# Designing a minibinder against a ThiamineS protein

The target is a ThiamineS protein from Desulforamulus, or possibly one domain of it. The site spans several strands, nearby loops and the C-terminal tail.

Target sequence: MQRKVKVELRGPLTRYAPNLQGGPIWVDLSEHATVGSILSSLGIAREYVSMMVVNGKKAEPSTLLGEGDCLIIFPPVAGG

Starting 70-residue binder: SSEAEARFNAEMLISLFVQVKGMSEEEILRRFRSMNRKELYRFIRKNLPFLSDKDVNAYATAVAKFLASQ

Modelled complex:
């Protein structure tokens, strides 16, 4: 089954990527149904996330994900 | 450093514009270079209304500083 979501990590969040060759991460959708569940599976604590975007629209941890969706995760503003 | 923070924040803001507004990085930078700090604030707030005023201020400051250092 090839139900996957494309995940892109910005800035220092790239250290959570399982693939060190760079590029987008492909996550099996059957095991990760929401933005929040994807964060958990990648080990990303919420305090390291300021913004999540799905298909060009601001998303929330509860946002449902479908096959072919693109999730992009942004770190907090540096320096405050 | 303060310069490193400005670059980091500017790059993140550019990425937000690319992803949310569909603008190319080149177009975004061209617009930013034509704006003063007040214009940057208004432009960011208009196009990314979900950002807090604090974050918009931080991004506008960062872009102005980053571009001045290039």
């Amino acid at each position: 089954m090839q139900r996957k979501v494309k995940v892109e990590l910005r800035g220092p969040l790239t250290r959570y990527a399982p693939n060190l060759q760079g590029g987008p991460i492909w996550v099996d959708l059957s095991e990760h149904a929401t933005v929040g569940s994807i964060l958990s599976s990648l080990g990303i604590a919420r305090e390291y996330v300021s913004m999540m975007v799905v298909n060009g629209k601001k998303a929330e941890p509860s946002t449902l994900l479908g096959e072919g969706d693109c999730l992009i995760i942004f770190p907090p503003v540096a320096g405050g | 450093s303060s310069e490193a923070e400005a670059r980091f924040n500017a790059e993140m803001l550019i990425s937000l514009f690319v992803q949310v507004k569909g603008m190319s990085e080149e177009e975004i930078l061209r617009r930013f270079r034509s704006m003063n700090r007040k214009e940057l604030y208004r432009f960011i707030r208009k196009n990314l209304p979900f950002l807090s005023d604090k974050d918009v201020n931080a991004y506008a400051t960062a872009v102005a500083k980053f571009l001045a250092s290039q």

All structures and binding outcomes here are predictions, with no experimental measurements behind them. Each mutant is made from the current lead, initially the starting binder, and compared with it. Mutations always refer to the binder.

## 1. Phe50Ala and Leu51Phe

Q: Loop residue Phe50 rests against target Met51 and Lys58, while binder Leu51 grazes target Met51. How do Phe50Ala and Leu51Phe affect complex formation?

A: It is predicted to be disfavoured. Ala50 only brushes Lys58, and Phe51 meets target Ser50 and Met51. The relocated ring may not replace the original, though the mutations are not tested separately.

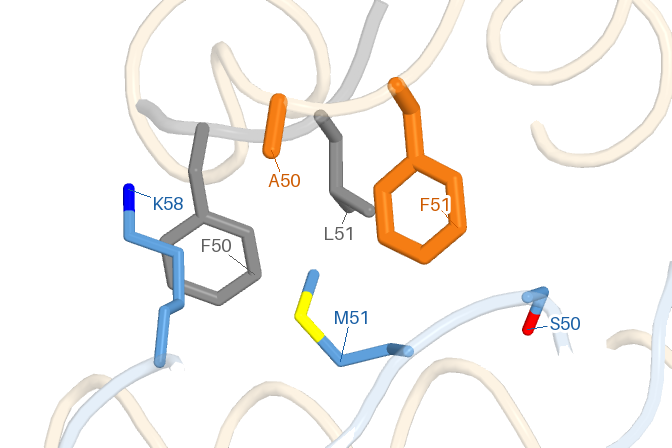
Phe50Ala and Leu51Phe near target Ser50, Met51 and Lys58, with old side chains gray, new ones orange and target residues blue. In every panel, a dashed line is a polar contact in that particular model; the text follows the consensus of the predictions, so the two can differ.

## 2. Glu5Gln

Q: Glu5, in helix 1, touches target Ala78. Is the Glu5Gln mutant a stronger binder than the current lead?

A: No, it is predicted to be weaker. Gln5 keeps the contact, so the lost negative charge may matter.

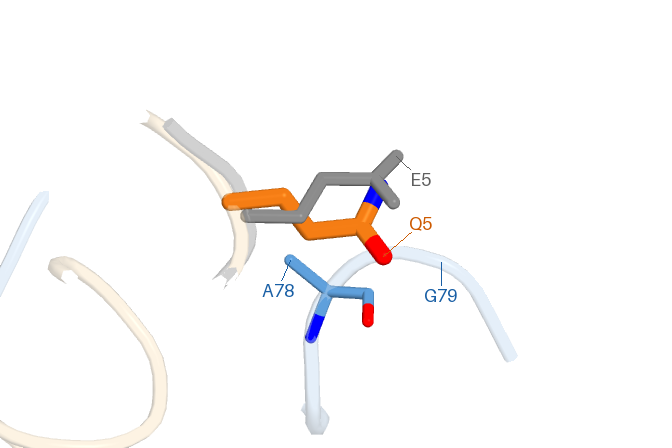
Glu5Gln beside target Ala78 and Gly79.

## 3. Ser15Asp

Q: Ser15, in helix 1, hydrogen-bonds to target Arg10 and touches Phe74. How does Ser15Asp alter the interaction?

A: The predicted interaction is enhanced, and this mutant becomes the lead. Asp15 stays against Phe74 and forms a salt bridge with Arg10, whose positive charge probably favours a carboxylate over a hydroxyl.

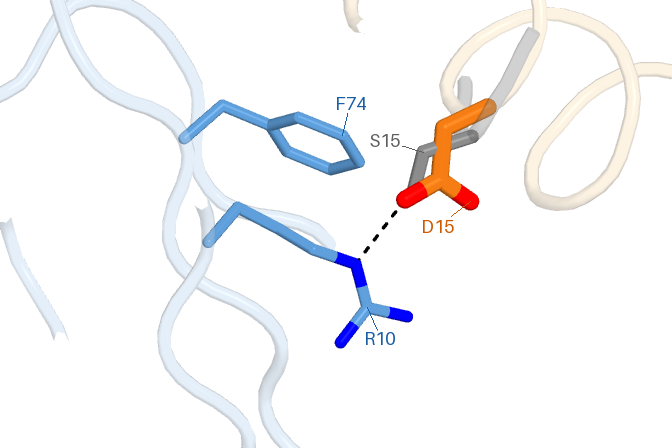
Ser15Asp with target Arg10 and Phe74.

## 4. Tyr59Ile

Q: Tyr59, in helix 4, lies against target Val77. What does Tyr59Ile do to complex formation?

A: It is predicted to be strongly disfavoured. Ile59 still touches Val77, while binder Met12 shifts from target Pro75 to Phe74 and Val77. A branched chain may fit less well than the broad ring.

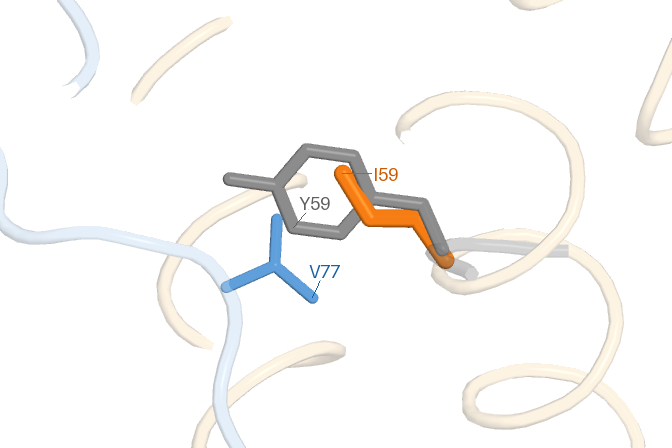
Tyr59Ile beside target Val77.

## 5. Phe8Leu and Asp15Lys

Q: In helix 1, Phe8 contacts target Pro12, Pro75 and Ala78, and Asp15 pairs with target Arg10. Do Phe8Leu and Asp15Lys make a stronger binder?

A: No, predicted binding is much weaker. Leu8 only skims target Gly11, Pro12 and Ala78. Lys15 bridges to target Glu8 but brings positive charge near Arg10. Lost packing, repulsion or both could be responsible.

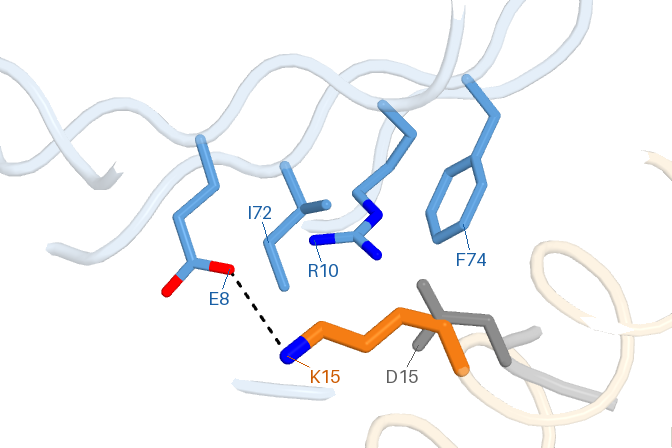
Asp15Lys among target Glu8, Arg10, Ile72 and Phe74.

## 6. Tyr59Gln

Q: How does Tyr59Gln, replacing the ring against target Val77 with an amide, alter the interaction?

A: The modelled interaction is greatly diminished, although Gln59 still reaches Val77. Neither a polar nor an aliphatic replacement matches tyrosine, suggesting that its size or aromatic shape matters.

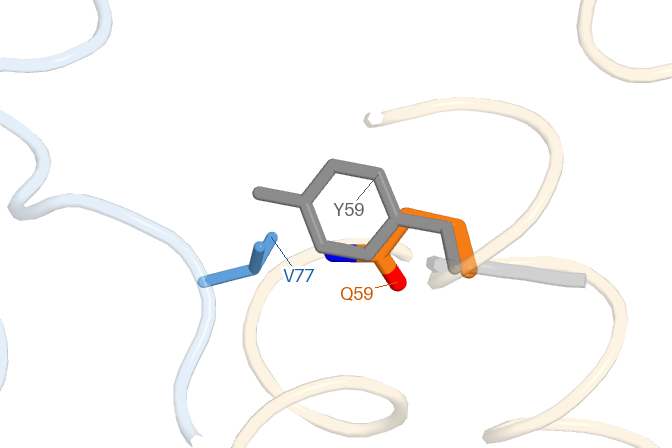
Tyr59Gln beside target Val77.

## 7. Gln19Lys

Q: Gln19, in helix 1, touches target Ile72. How does Gln19Lys affect complex formation?

A: It is predicted to be strongly disfavoured. Lys19 retains Ile72 and forms a salt bridge with target Glu8, but sits near target Arg10. Repulsion, or loss of the amide, may outweigh the new pairing.

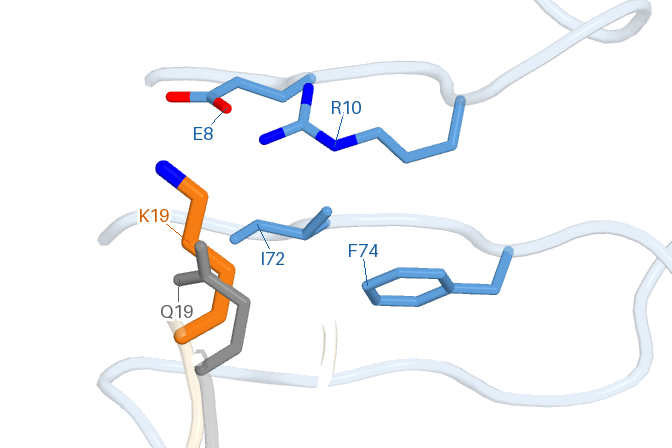
Gln19Lys among target Glu8, Arg10, Ile72 and Phe74.

## 8. Phe50Leu and Lys54Met

Q: Phe50 contacts target Met51 and Lys58, and Lys54, in helix 4, grazes target Gly80. Do Phe50Leu and Lys54Met strengthen binding?

A: No, they are predicted to weaken it. Leu50 keeps only Lys58, binder Leu51 settles against target Met51, and Met54 has no lasting contact. The missing ring is a plausible cause, but Lys54Met may contribute.

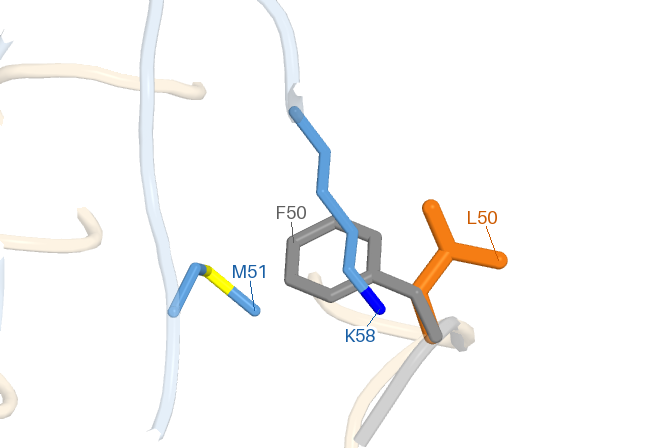
Phe50Leu near target Met51 and Lys58.

## 9. Glu5Asp and Ala58His

Q: Glu5 touches target Ala78, and Ala58, in helix 4, brushes target Val77. How do Glu5Asp and Ala58His alter the interaction?

A: They leave the predicted interaction about the same and are not kept. Asp5 preserves the charge and contact, while His58 leans on Val77. Both may be tolerated, or their effects may cancel.

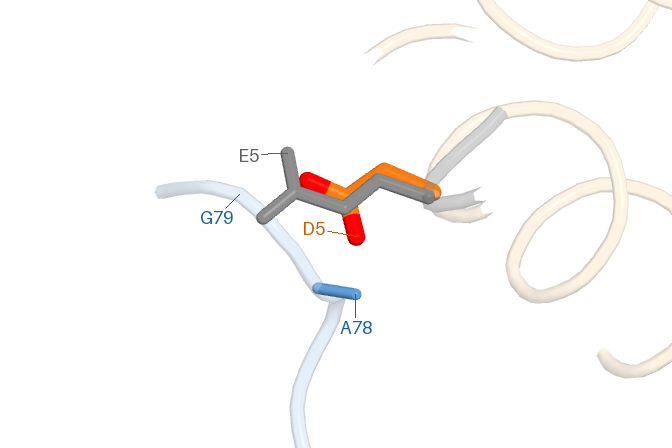
Glu5Asp beside target Ala78 and Gly79.

## 10. Val20Met and Ala64Ser

Q: Val20, in helix 1, touches target Val53, while Ala64, in helix 4, makes no lasting target contact. What do Val20Met and Ala64Ser do to complex formation?

A: It is predicted to be favoured, and both mutations join Asp15 in the lead. Met20 extends beyond Val53 to target Lys57 and Lys58, whose side chains offer nonpolar stems. Ser64 stays off the interface, so methionine's reach is the likelier explanation, though it is not tested alone.

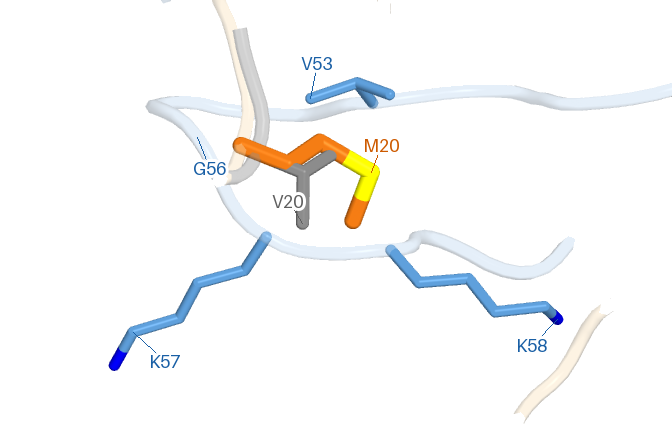
Val20Met with target Val53, Gly56, Lys57 and Lys58.

## 11. Leu40Ile and Asp55Thr

Q: Leu40, in helix 3, has no steady contact with the target, and Asp55, in helix 4, touches target Val77. Do Leu40Ile and Asp55Thr make a stronger binder?

A: No, predicted binding is about equivalent, and the lead stands. Ile40 remains off the interface. Thr55 only grazes Val77, but binder Ala58 now rests against it, perhaps compensating.

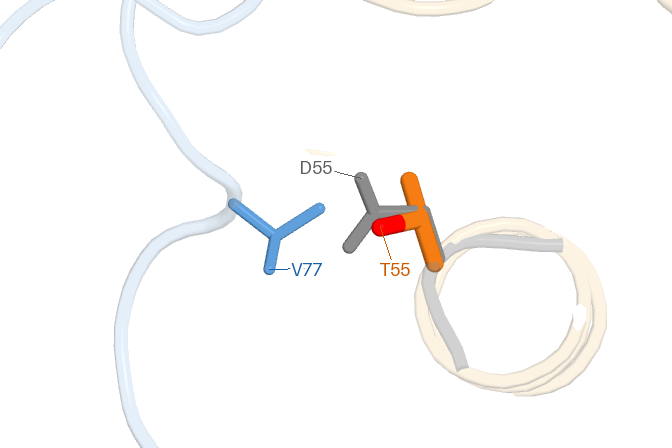
Asp55Thr beside target Val77.

## 12. Leu16Ile and Asp55Thr

Q: Leu16, in helix 1, lies against target Met51 and Phe74, and Asp55 against target Val77. How do Leu16Ile and Asp55Thr alter the interaction?

A: The computed interaction is essentially unaltered, so neither is kept. Ile16 holds the same partners, Thr55 loosens from Val77, and nearby contacts reshuffle. This hydrophobic patch seems to accept either isomer.

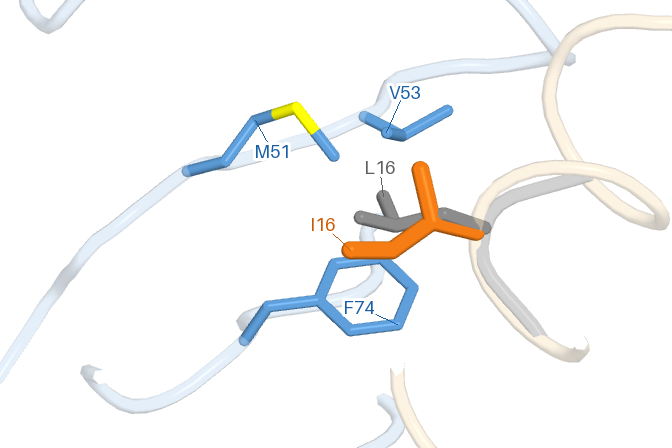
Leu16Ile with target Met51, Val53 and Phe74.

## 13. Phe50Leu

Q: Phe50 still contacts target Met51 and Lys58. How does Phe50Leu alone affect complex formation?

A: It is predicted to be strongly disfavoured. Leu50 touches both residues, but binder Met20 loses target Lys57. The ring probably fills this space better and may support neighbouring packing.

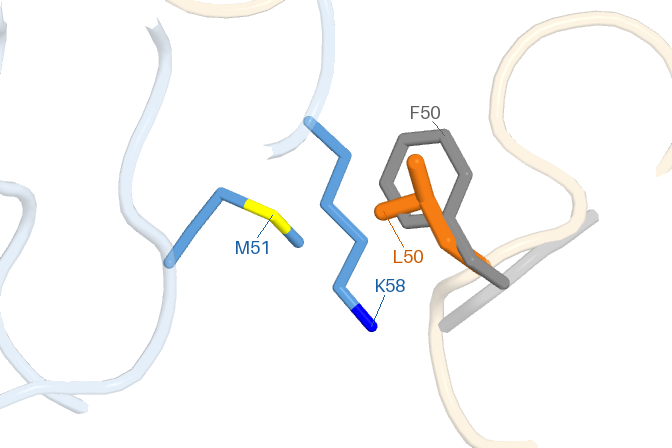
Phe50Leu near target Met51 and Lys58.

## 14. Leu40Ile

Q: Leu40 sits off the interface. Is the Leu40Ile mutant a stronger binder than the current lead?

A: No, it is predicted to be about equivalent and is not kept. Ile40 also makes no steady contact, so this conservative swap probably changes little for the target.

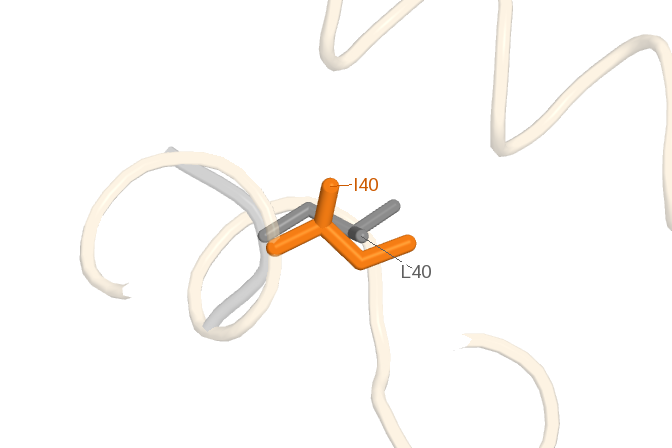
Leu40Ile, with no target residue close enough to draw.

## 15. Ala58Trp

Q: Ala58 lightly contacts target Val77. How does Ala58Trp alter the interaction?

A: The predicted interaction is diminished. Trp58 spreads over target Val77, Gly79 and Gly80, while binder Leu16 loses target Met51. Histidine seemed tolerated here, so the larger ring may nudge the binder out of position.

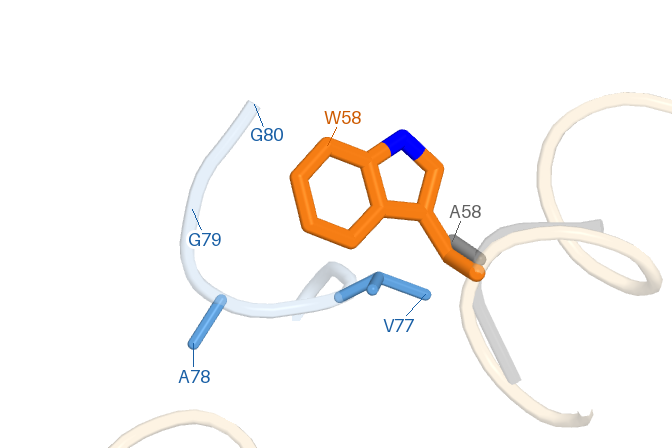
Ala58Trp along target Val77, Ala78, Gly79 and Gly80.

## 16. Gln19Leu

Q: Gln19 touches target Ile72. What does Gln19Leu do to complex formation?

A: It is predicted to be strongly disfavoured, although Leu19 contacts both Ile72 and target Phe74. The contacts do not explain this. Together with the lysine result, it suggests that a neutral polar group suits this position.

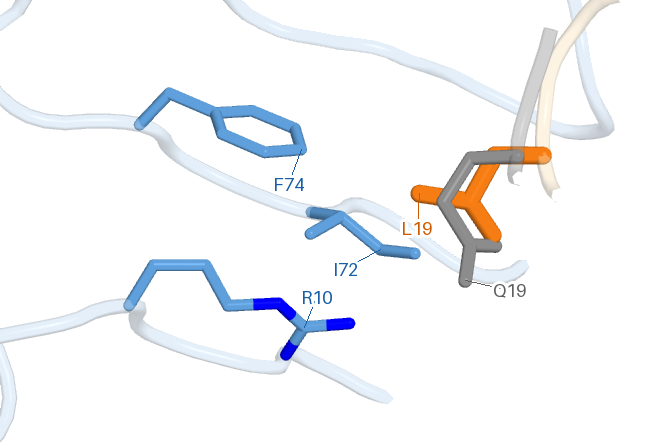
Gln19Leu near target Arg10, Ile72 and Phe74.

## 17. Asn9Met

Q: Asn9, in helix 1, touches target Val77 and Ala78 and hydrogen-bonds to the Ala78 backbone. Does Asn9Met make a stronger binder?

A: No, predicted binding is much weaker. Met9 keeps only Val77, binder Glu5 and Phe8 lose Ala78, and Phe8 also loses target Pro75. The hydrogen bond probably holds the target's tail in place.

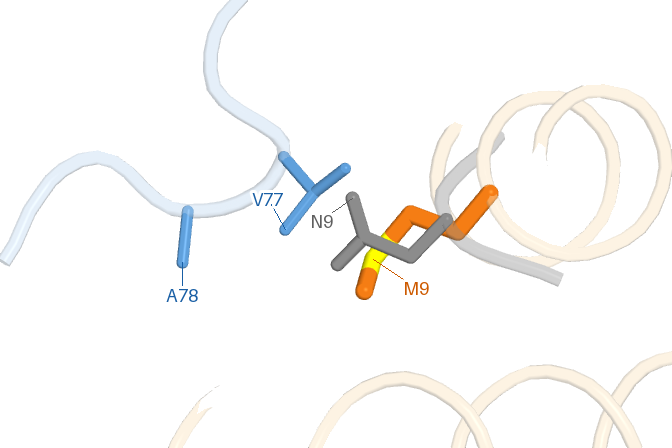
Asn9Met beside target Val77 and Ala78.

## 18. Asn9Arg

Q: How does Asn9Arg, replacing the amide bonded to target Ala78, alter the interaction?

A: The modelled interaction is greatly diminished. Arg9 hydrogen-bonds to the target Val77 backbone instead, and Ala78 trades binder Glu5 and Phe8 for Lys54 and Ala58. The tail apparently needs asparagine's particular geometry.

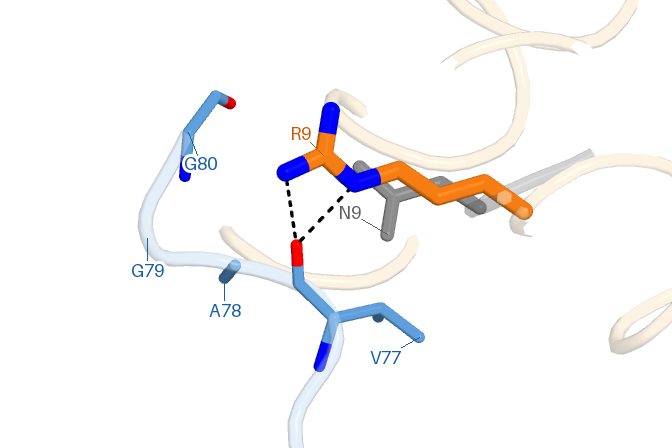
Asn9Arg along target Val77, Ala78, Gly79 and Gly80.

## What this target wants from a binder

The best design carries Ser15Asp, Val20Met and Ala64Ser. It is predicted to bind much better than the starting design, with a confidently modelled interface.

Final sequence: SSEAEARFNAEMLIDLFVQMKGMSEEEILRRFRSMNRKELYRFIRKNLPFLSDKDVNAYATAVSKFLASQ

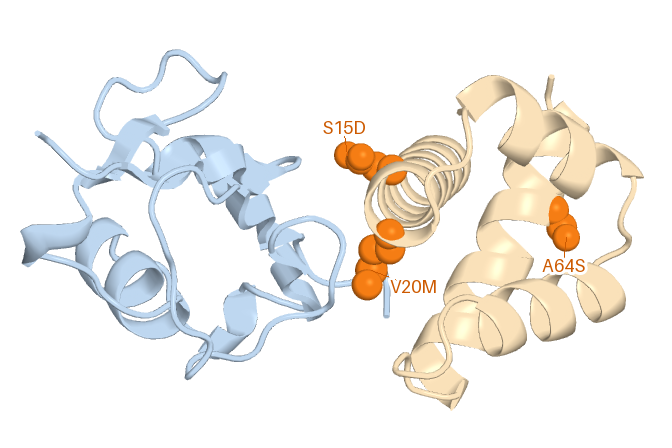
The final complex, with the target pale blue, the binder pale orange and side chains that differ from the start as orange spheres.

Along binder helix 1, the predictions favour Asn9 bonded to the target Ala78 backbone, Asp15 paired with target Arg10, and neutral, polar Gln19 against target Ile72. Position 5 appears to prefer an acid. Hydrophobic packing comes from binder Phe8 and Met12 near target Pro75, leucine or isoleucine at 16 against target Met51 and Phe74, and a long side chain at 20 reaching target Val53, Lys57 and Lys58. The evidence at 8, 16 and 20 comes from paired mutations, and 12 is never varied.

Elsewhere, the predictions favour aromatic rings: binder Phe50 against target Met51 and Lys58, and binder Tyr59 against target Val77. They argue against shrinking these rings, placing lysine near target Arg10, lengthening binder residue 9, or putting leucine at 19 or tryptophan at 58. An added contact or salt bridge does not by itself improve predicted binding.